Researcher: A tryptophan on a strand, with another in a nearby loop, marks this site on a RICIN domain-containing protein from Nonomuraea. The binder is a 64-residue helical minibinder.

Target: MTPVSLLRRLTCLIAAAGLSLGLASSAQATTMLKADPNPAVWSWVDENRTYKIDNVVTGGHLVPEGWGLNSTEGLPIYSAVSDAGNGWKFQQRRHSDGWAYHQIKNIHTNRCIKPGPLGGLNRTLVIQVACNTSDSSQYWRVERSPYNRDEVQFVNHSSGEAFRPWTDVNVDQWVFLTNPGVRATYWALDAV

Starting binder: SAEIIKEIYRAFRKNPGDTEALKAFVRELFRKNKLSEEDISFAMMMANKYSPEVIPEIDEQVRK

Predicted complex (target, then binder):
Amino acid sequence: MTPVSLLRRLTCLIAAAGLSLGLASSAQATTMLKADPNPAVWSWVDENRTYKIDNVVTGGHLVPEGWGLNSTEGLPIYSAVSDAGNGWKFQQRRHSDGWAYHQIKNIHTNRCIKPGPLGGLNRTLVIQVACNTSDSSQYWRVERSPYNRDEVQFVNHSSGEAFRPWTDVNVDQWVFLTNPGVRATYWALDAV
Amino acid sequence: SAEIIKEIYRAFRKNPGDTEALKAFVRELFRKNKLSEEDISFAMMMANKYSPEVIPEIDEQVRK
């Protein structure tokens, strides 16, 4: 029953307070689904790993604009034909509404992503900014596809939206925020 | 369509900053095709990134 299950998980967290332990390991065998009622114990992203992020519709690679410039503050992220700049970490952990949320940081620009301005067609861009642990708009849950366990979408804590490439074609193009669950809002995560 | 998106992408990537060539491309693109809102927004994205001086030509073609 729910209270007993919660107590067992809390007990393991207390025992693992210096731990991060074997209970988390055994949990990954059963609880990588987005509907997990206790997401504080289960996370399928490894905060110590670097990931490549690729769109399941286009095959495009998630990259920051302006890589190599003195400042990329406020510049968009986009889906690209080239894999250069496709290196992401999930950092921080904020628990809300039954989910764990993370900042998504590019390893090359050292910036976190958040909703940006409109970029046309009333489509909200995703931009890179200095990471700010207090900014809830920099937090995203990693939500598994209900139809393919190897696919995820990134749902913004503040807007409840997920991003996808501008078109279904693999070209260099902005991403934009839209309703979660659209086919093109799904991405493959590959640990490097 | 995917082919129109690819055609726009190639034109702007191959001719960055060549304003007159890209304006001519835009005029011909609109003449030969019935462009969707997505096609037009992608052309605007490409112009914004590679050749902002082409934006007024796209706007003019849309108004026709």

Modeller: Every structure and binding effect here is a computed prediction, not a measurement. Each design is compared with the working design, which begins as that starting binder.

Researcher: What does M45I do, in the binder's third helix?

Modeller: Computed binding goes down sharply. M45 lies against the target's W166, Q173 and W174. Isoleucine keeps the tryptophans but loses Q173, which suggests that a shorter, branched side chain fits less well.

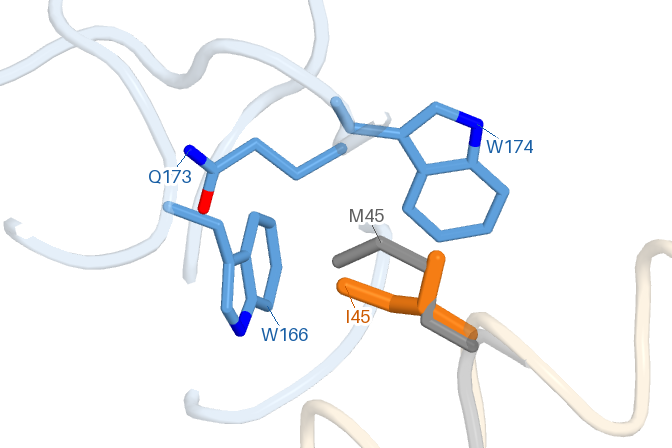
M45I near the target's W166, Q173 and W174, with the old side chain gray, the new one orange and target residues blue. Dashes in these pictures mark polar contacts in a single prediction; the text goes by what most predictions agree on, which may be fewer bonds.

Researcher: And M45N?

Modeller: It is a far poorer predicted binder, and the model cannot place it reliably. A short, polar amide probably cannot replace methionine's greasy contact with the target's aromatic rings.

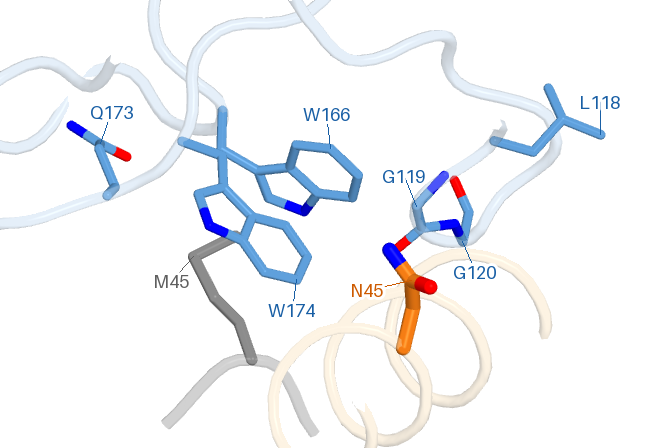
M45N overlaid on the earlier pose, near the target's W166, Q173 and W174.

Researcher: What about E38H, on the same helix?

Modeller: It comes out far behind in the prediction. Histidine keeps glutamate's contact with the target's T167 and adds a hydrogen bond to the W166 backbone, while the binder's F42 also reaches T167. These contacts do not explain the drop.

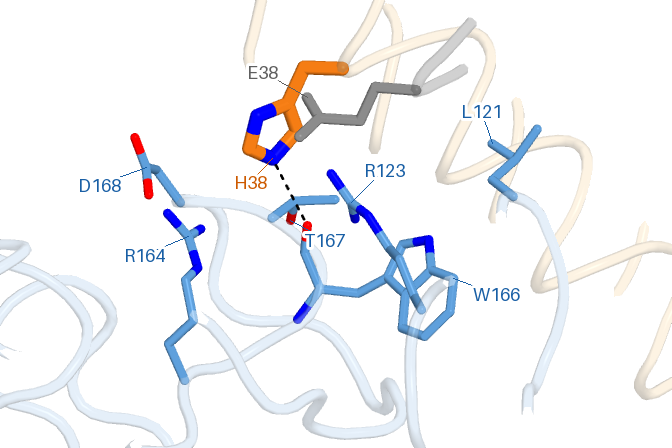
E38H near the target's W166, T167 and D168.

Researcher: How does N48Q fare, further along that helix?

Modeller: Computed binding goes up, and this becomes the working design. Asparagine only grazes the target's W174. Glutamine, one carbon longer, rests against W174 and G119 and hydrogen bonds to the G120 backbone, so the closer fit may be what helps. The binder's F42 also gains contact with the target's W166 and T167, though I5 and S41 give up some packing.

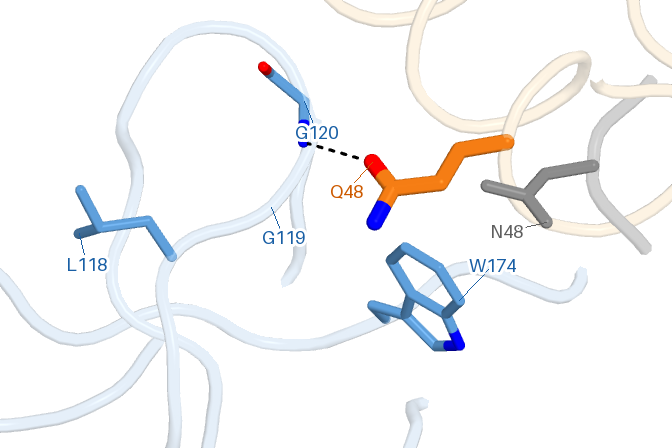
N48Q near the target's G119, G120 and W174.

Researcher: Then Q48L?

Modeller: Predicted binding is about the same, so Q48 stays. Leucine keeps the target's W174 but loses G119 and the bond to G120. That hydrogen bond seems dispensable when a nonpolar side chain sits well against the ring.

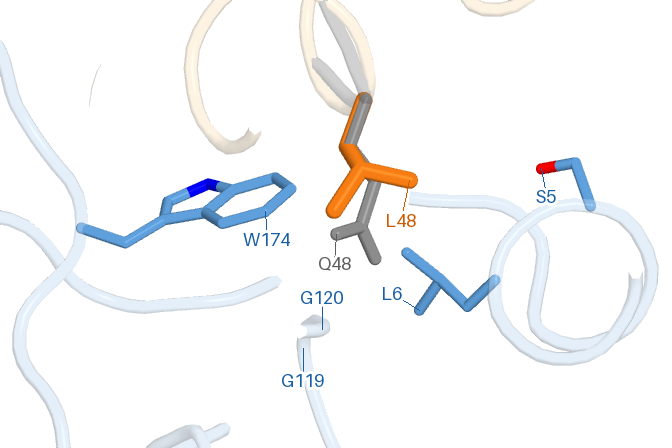
Q48L near the target's G119, G120 and W174, with the old binder overlaid on the new pose.

Researcher: What happens with I5H/K6E/M44Q/K49A?

Modeller: That design is much less likely to bind, by the model, and its placement is uncertain. In the working design, I5 and K6 of the first helix touch the target's V169. On the third helix, M44 covers the target's G120 and L121, while K49 lies against W174 and forms a salt bridge with E65. All those contacts are at risk together, so no single edit can be blamed.

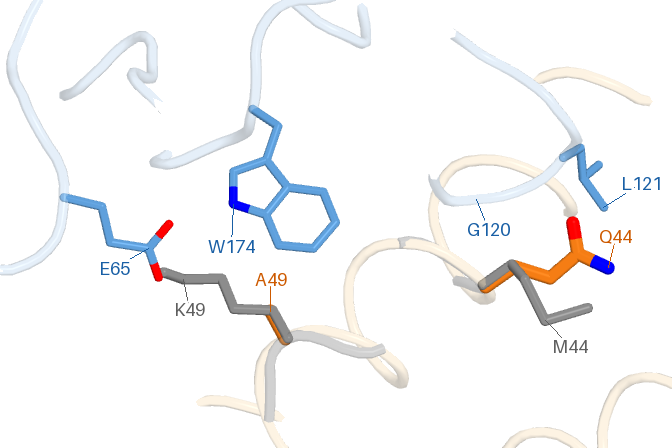
K49A and M44Q overlaid on the earlier pose, near the target's E65, G120, L121 and W174.

Researcher: And F42K?

Modeller: It is computed to be strongly unfavorable, with no dependable docking. The F42 ring nestles among the target's W166, T167 and V171. Lysine would likely bring a charge into that largely nonpolar patch.

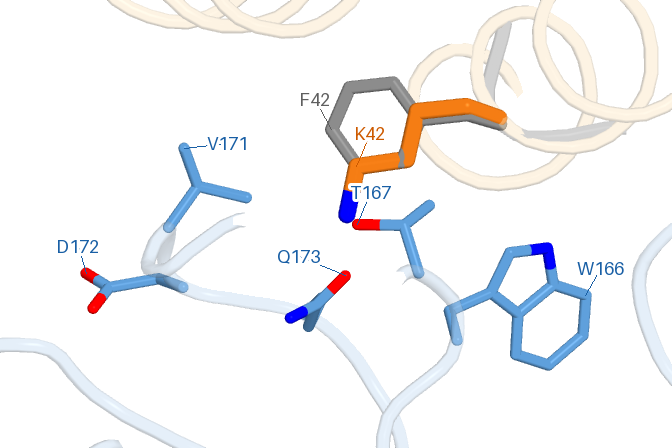
F42K overlaid on the earlier pose, near the target's W166, T167 and V171.

Researcher: Back at position 45, what does M45G give?

Modeller: A much poorer predicted binder, with no settled position on the target. Glycine leaves nothing to fill the space by the target's W166, Q173 and W174, and it may loosen the helix too.

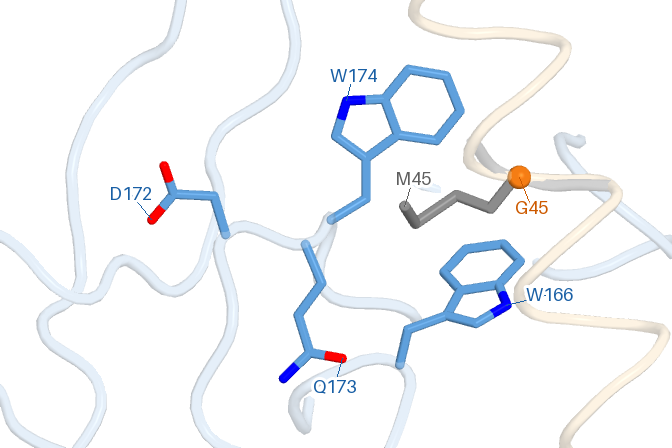
M45G overlaid on the earlier pose, near the target's W166, Q173 and W174.

Researcher: What about its neighbor, with M46H?

Modeller: Computed binding falls steeply, and the model finds no convincing arrangement. M46 only brushes the target's D172, so its contacts explain little. It may instead support the binder's own fold.

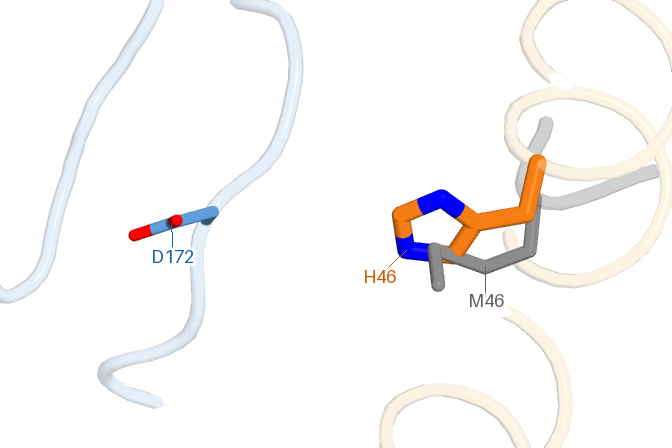
M46H near the target's D172.

Researcher: How about D59E, in the fourth helix?

Modeller: It comes out ahead in the prediction and joins N48Q in the working design. Neither acid touches the target consistently, and the binder's Q48 loses its contact with the target's G119, so the interface offers no explanation. Glutamate does generally suit a helix better than aspartate.

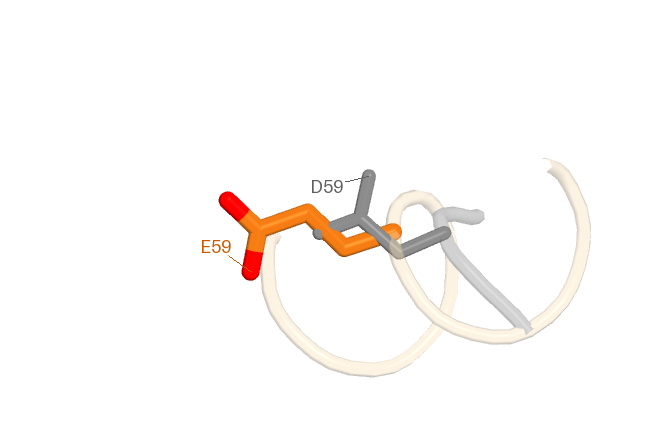
D59E, with no target residue close enough to be drawn.

Researcher: What comes of I5V/K6Q/Q48R/K49F?

Modeller: The combination is computed to be highly unfavorable. F49 spreads over the target's P76, P117, L125 and W174, but the binder moves. V5 loses the target's T167 and V169, Q6 merely skims V171, and R48 gives up G120 and W174. The salt bridges to the target's E65 and, from the binder's R13, to D172 also go. The new packing apparently cannot make up for this, though the edits cannot be judged separately.

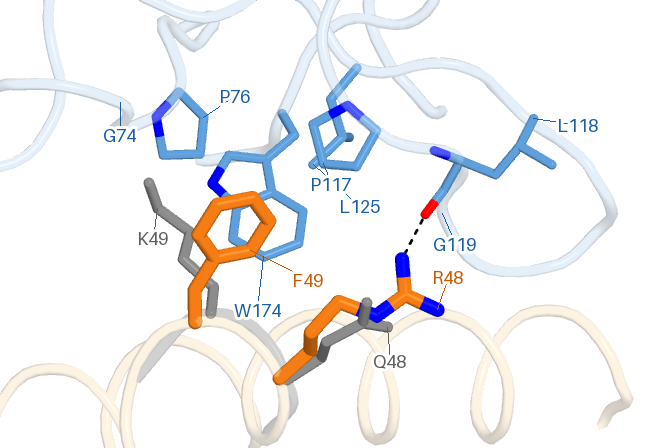
K49F and Q48R near the target's P76, P117, L125 and W174, with the old binder overlaid on the new pose.

Researcher: And Q48I alone?

Modeller: It comes out behind in the prediction. Isoleucine touches the target's W174 without the bond to G120, as leucine does. Here, though, the binder repositions, and its F42 loses the target's W166. Branching close to the backbone may be the difficulty.

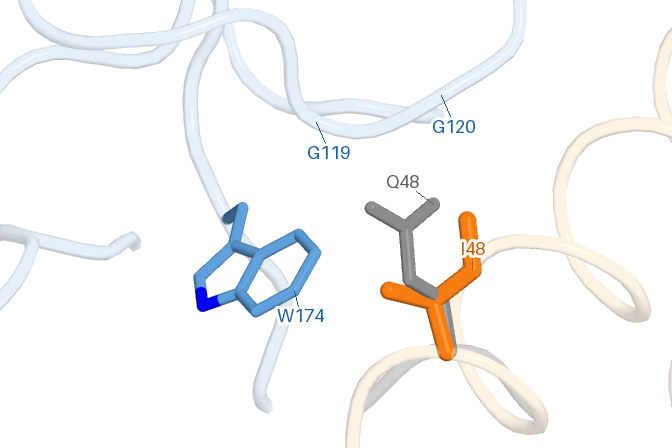
Q48I near the target's G119, G120 and W174, with the old binder overlaid on the new pose.

Researcher: What does M45V do?

Modeller: It is far less likely to bind, by the model, which gives no trustworthy placement. Valine is nonpolar but probably too short to span the target's W166, Q173 and W174 as methionine does.

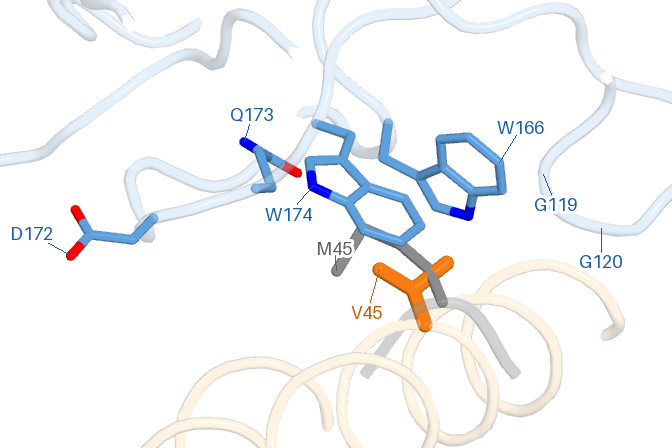
M45V near the target's W166, Q173 and W174.

Researcher: And M44E?

Modeller: Computed binding goes down. Methionine covers the target's G120 and L121, whereas glutamate scarcely reaches L121, and the binder's I5 loses the target's T167. A charged group is plausibly a poor neighbor for that leucine.

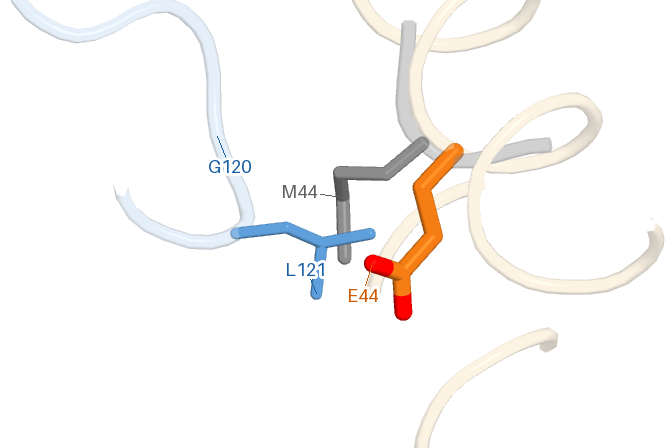
M44E near the target's G120 and L121.

Researcher: What about K49P?

Modeller: It falls far behind in the prediction. Proline still touches the target's W174, but the salt bridge to E65 goes and the binder sits differently, with its E38 close to the target's like-charged D168. Proline lacks a backbone NH and may distort the helix.

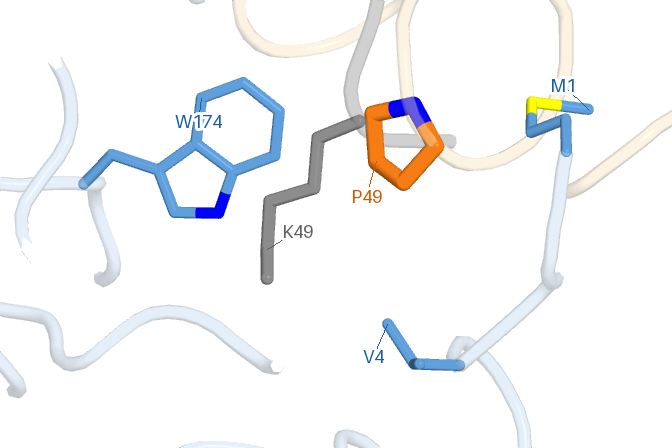
K49P near the target's W174, with the old binder overlaid on the new pose.

Researcher: How does E38R/M44G/S51A/E59R fare?

Modeller: It is a better predicted binder and becomes the working design. R38 keeps the target's T167 and adds a salt bridge to D168, despite lying near the positive R123 and R164. G44 has only a faint contact with the target's G120 and L121, but R59 now reaches L121. A51, in a loop, stays off the target as serine does.

The binder's E37 gains a salt bridge and S41 a hydrogen bond, both to the target's R123, while K49 loses its bridge to E65. Better charge pairing may contribute, but no edit can be credited alone.

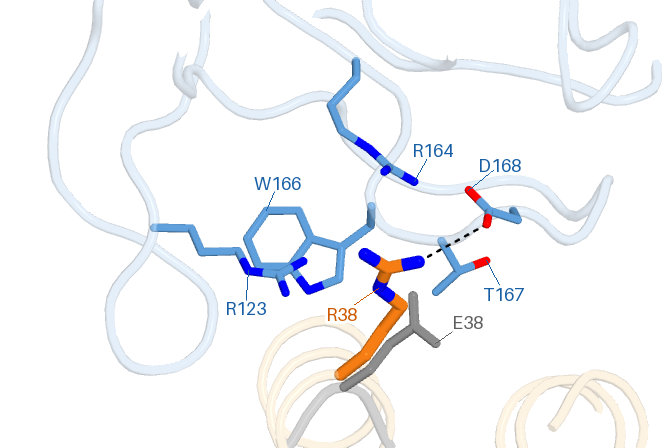
E38R near the target's R123, R164, T167 and D168.

Researcher: And E37M, in the third helix?

Modeller: Computed binding drops a long way, so E37 stays. Methionine cannot make the salt bridge to the target's R123 and finds no lasting contact in its place, which suggests that this charge pair matters.

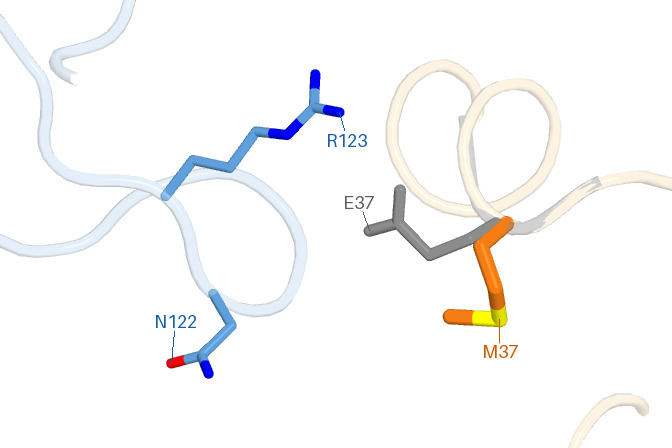
E37M near the target's N122 and R123.

Researcher: Which design is best overall?

Modeller: The one carrying E38R/M44G/N48Q/S51A/D59R. It is a far better predicted binder than the start, and the model is confident of its interface.

Final binder: SAEIIKEIYRAFRKNPGDTEALKAFVRELFRKNKLSERDISFAGMMAQKYAPEVIPEIREQVRK

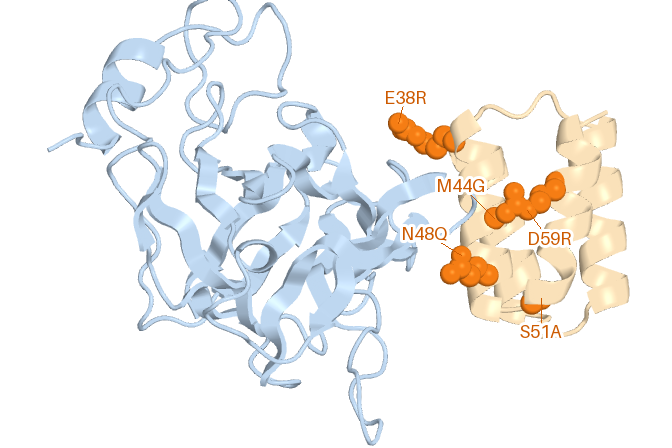
The final complex, with the target pale blue, the binder pale orange and side chains that differ from the start as orange spheres.

Researcher: So what does this target want from a binder?

Modeller: The predictions favor a nonpolar center on the third helix: long, unbranched M45 across the target's W166, Q173 and W174, and aromatic F42 against W166, T167 and V171. At binder position 48, glutamine or leucine suits the target's W174, which K49 also touches.

Around that center they favor an acid at binder position 37 for the target's R123. The best design also pairs R38 with the target's D168 and R13 with D172, and its S41 hydrogen bonds to R123 and W166. Its I5, K6 and Y9 line the target's loop from T167 to D172. None of these is tested alone.

They disfavor shorter or branched side chains at binder position 45, lysine at 42, glutamate at 44, isoleucine at 48, proline at 49, and histidine at 38 or 46.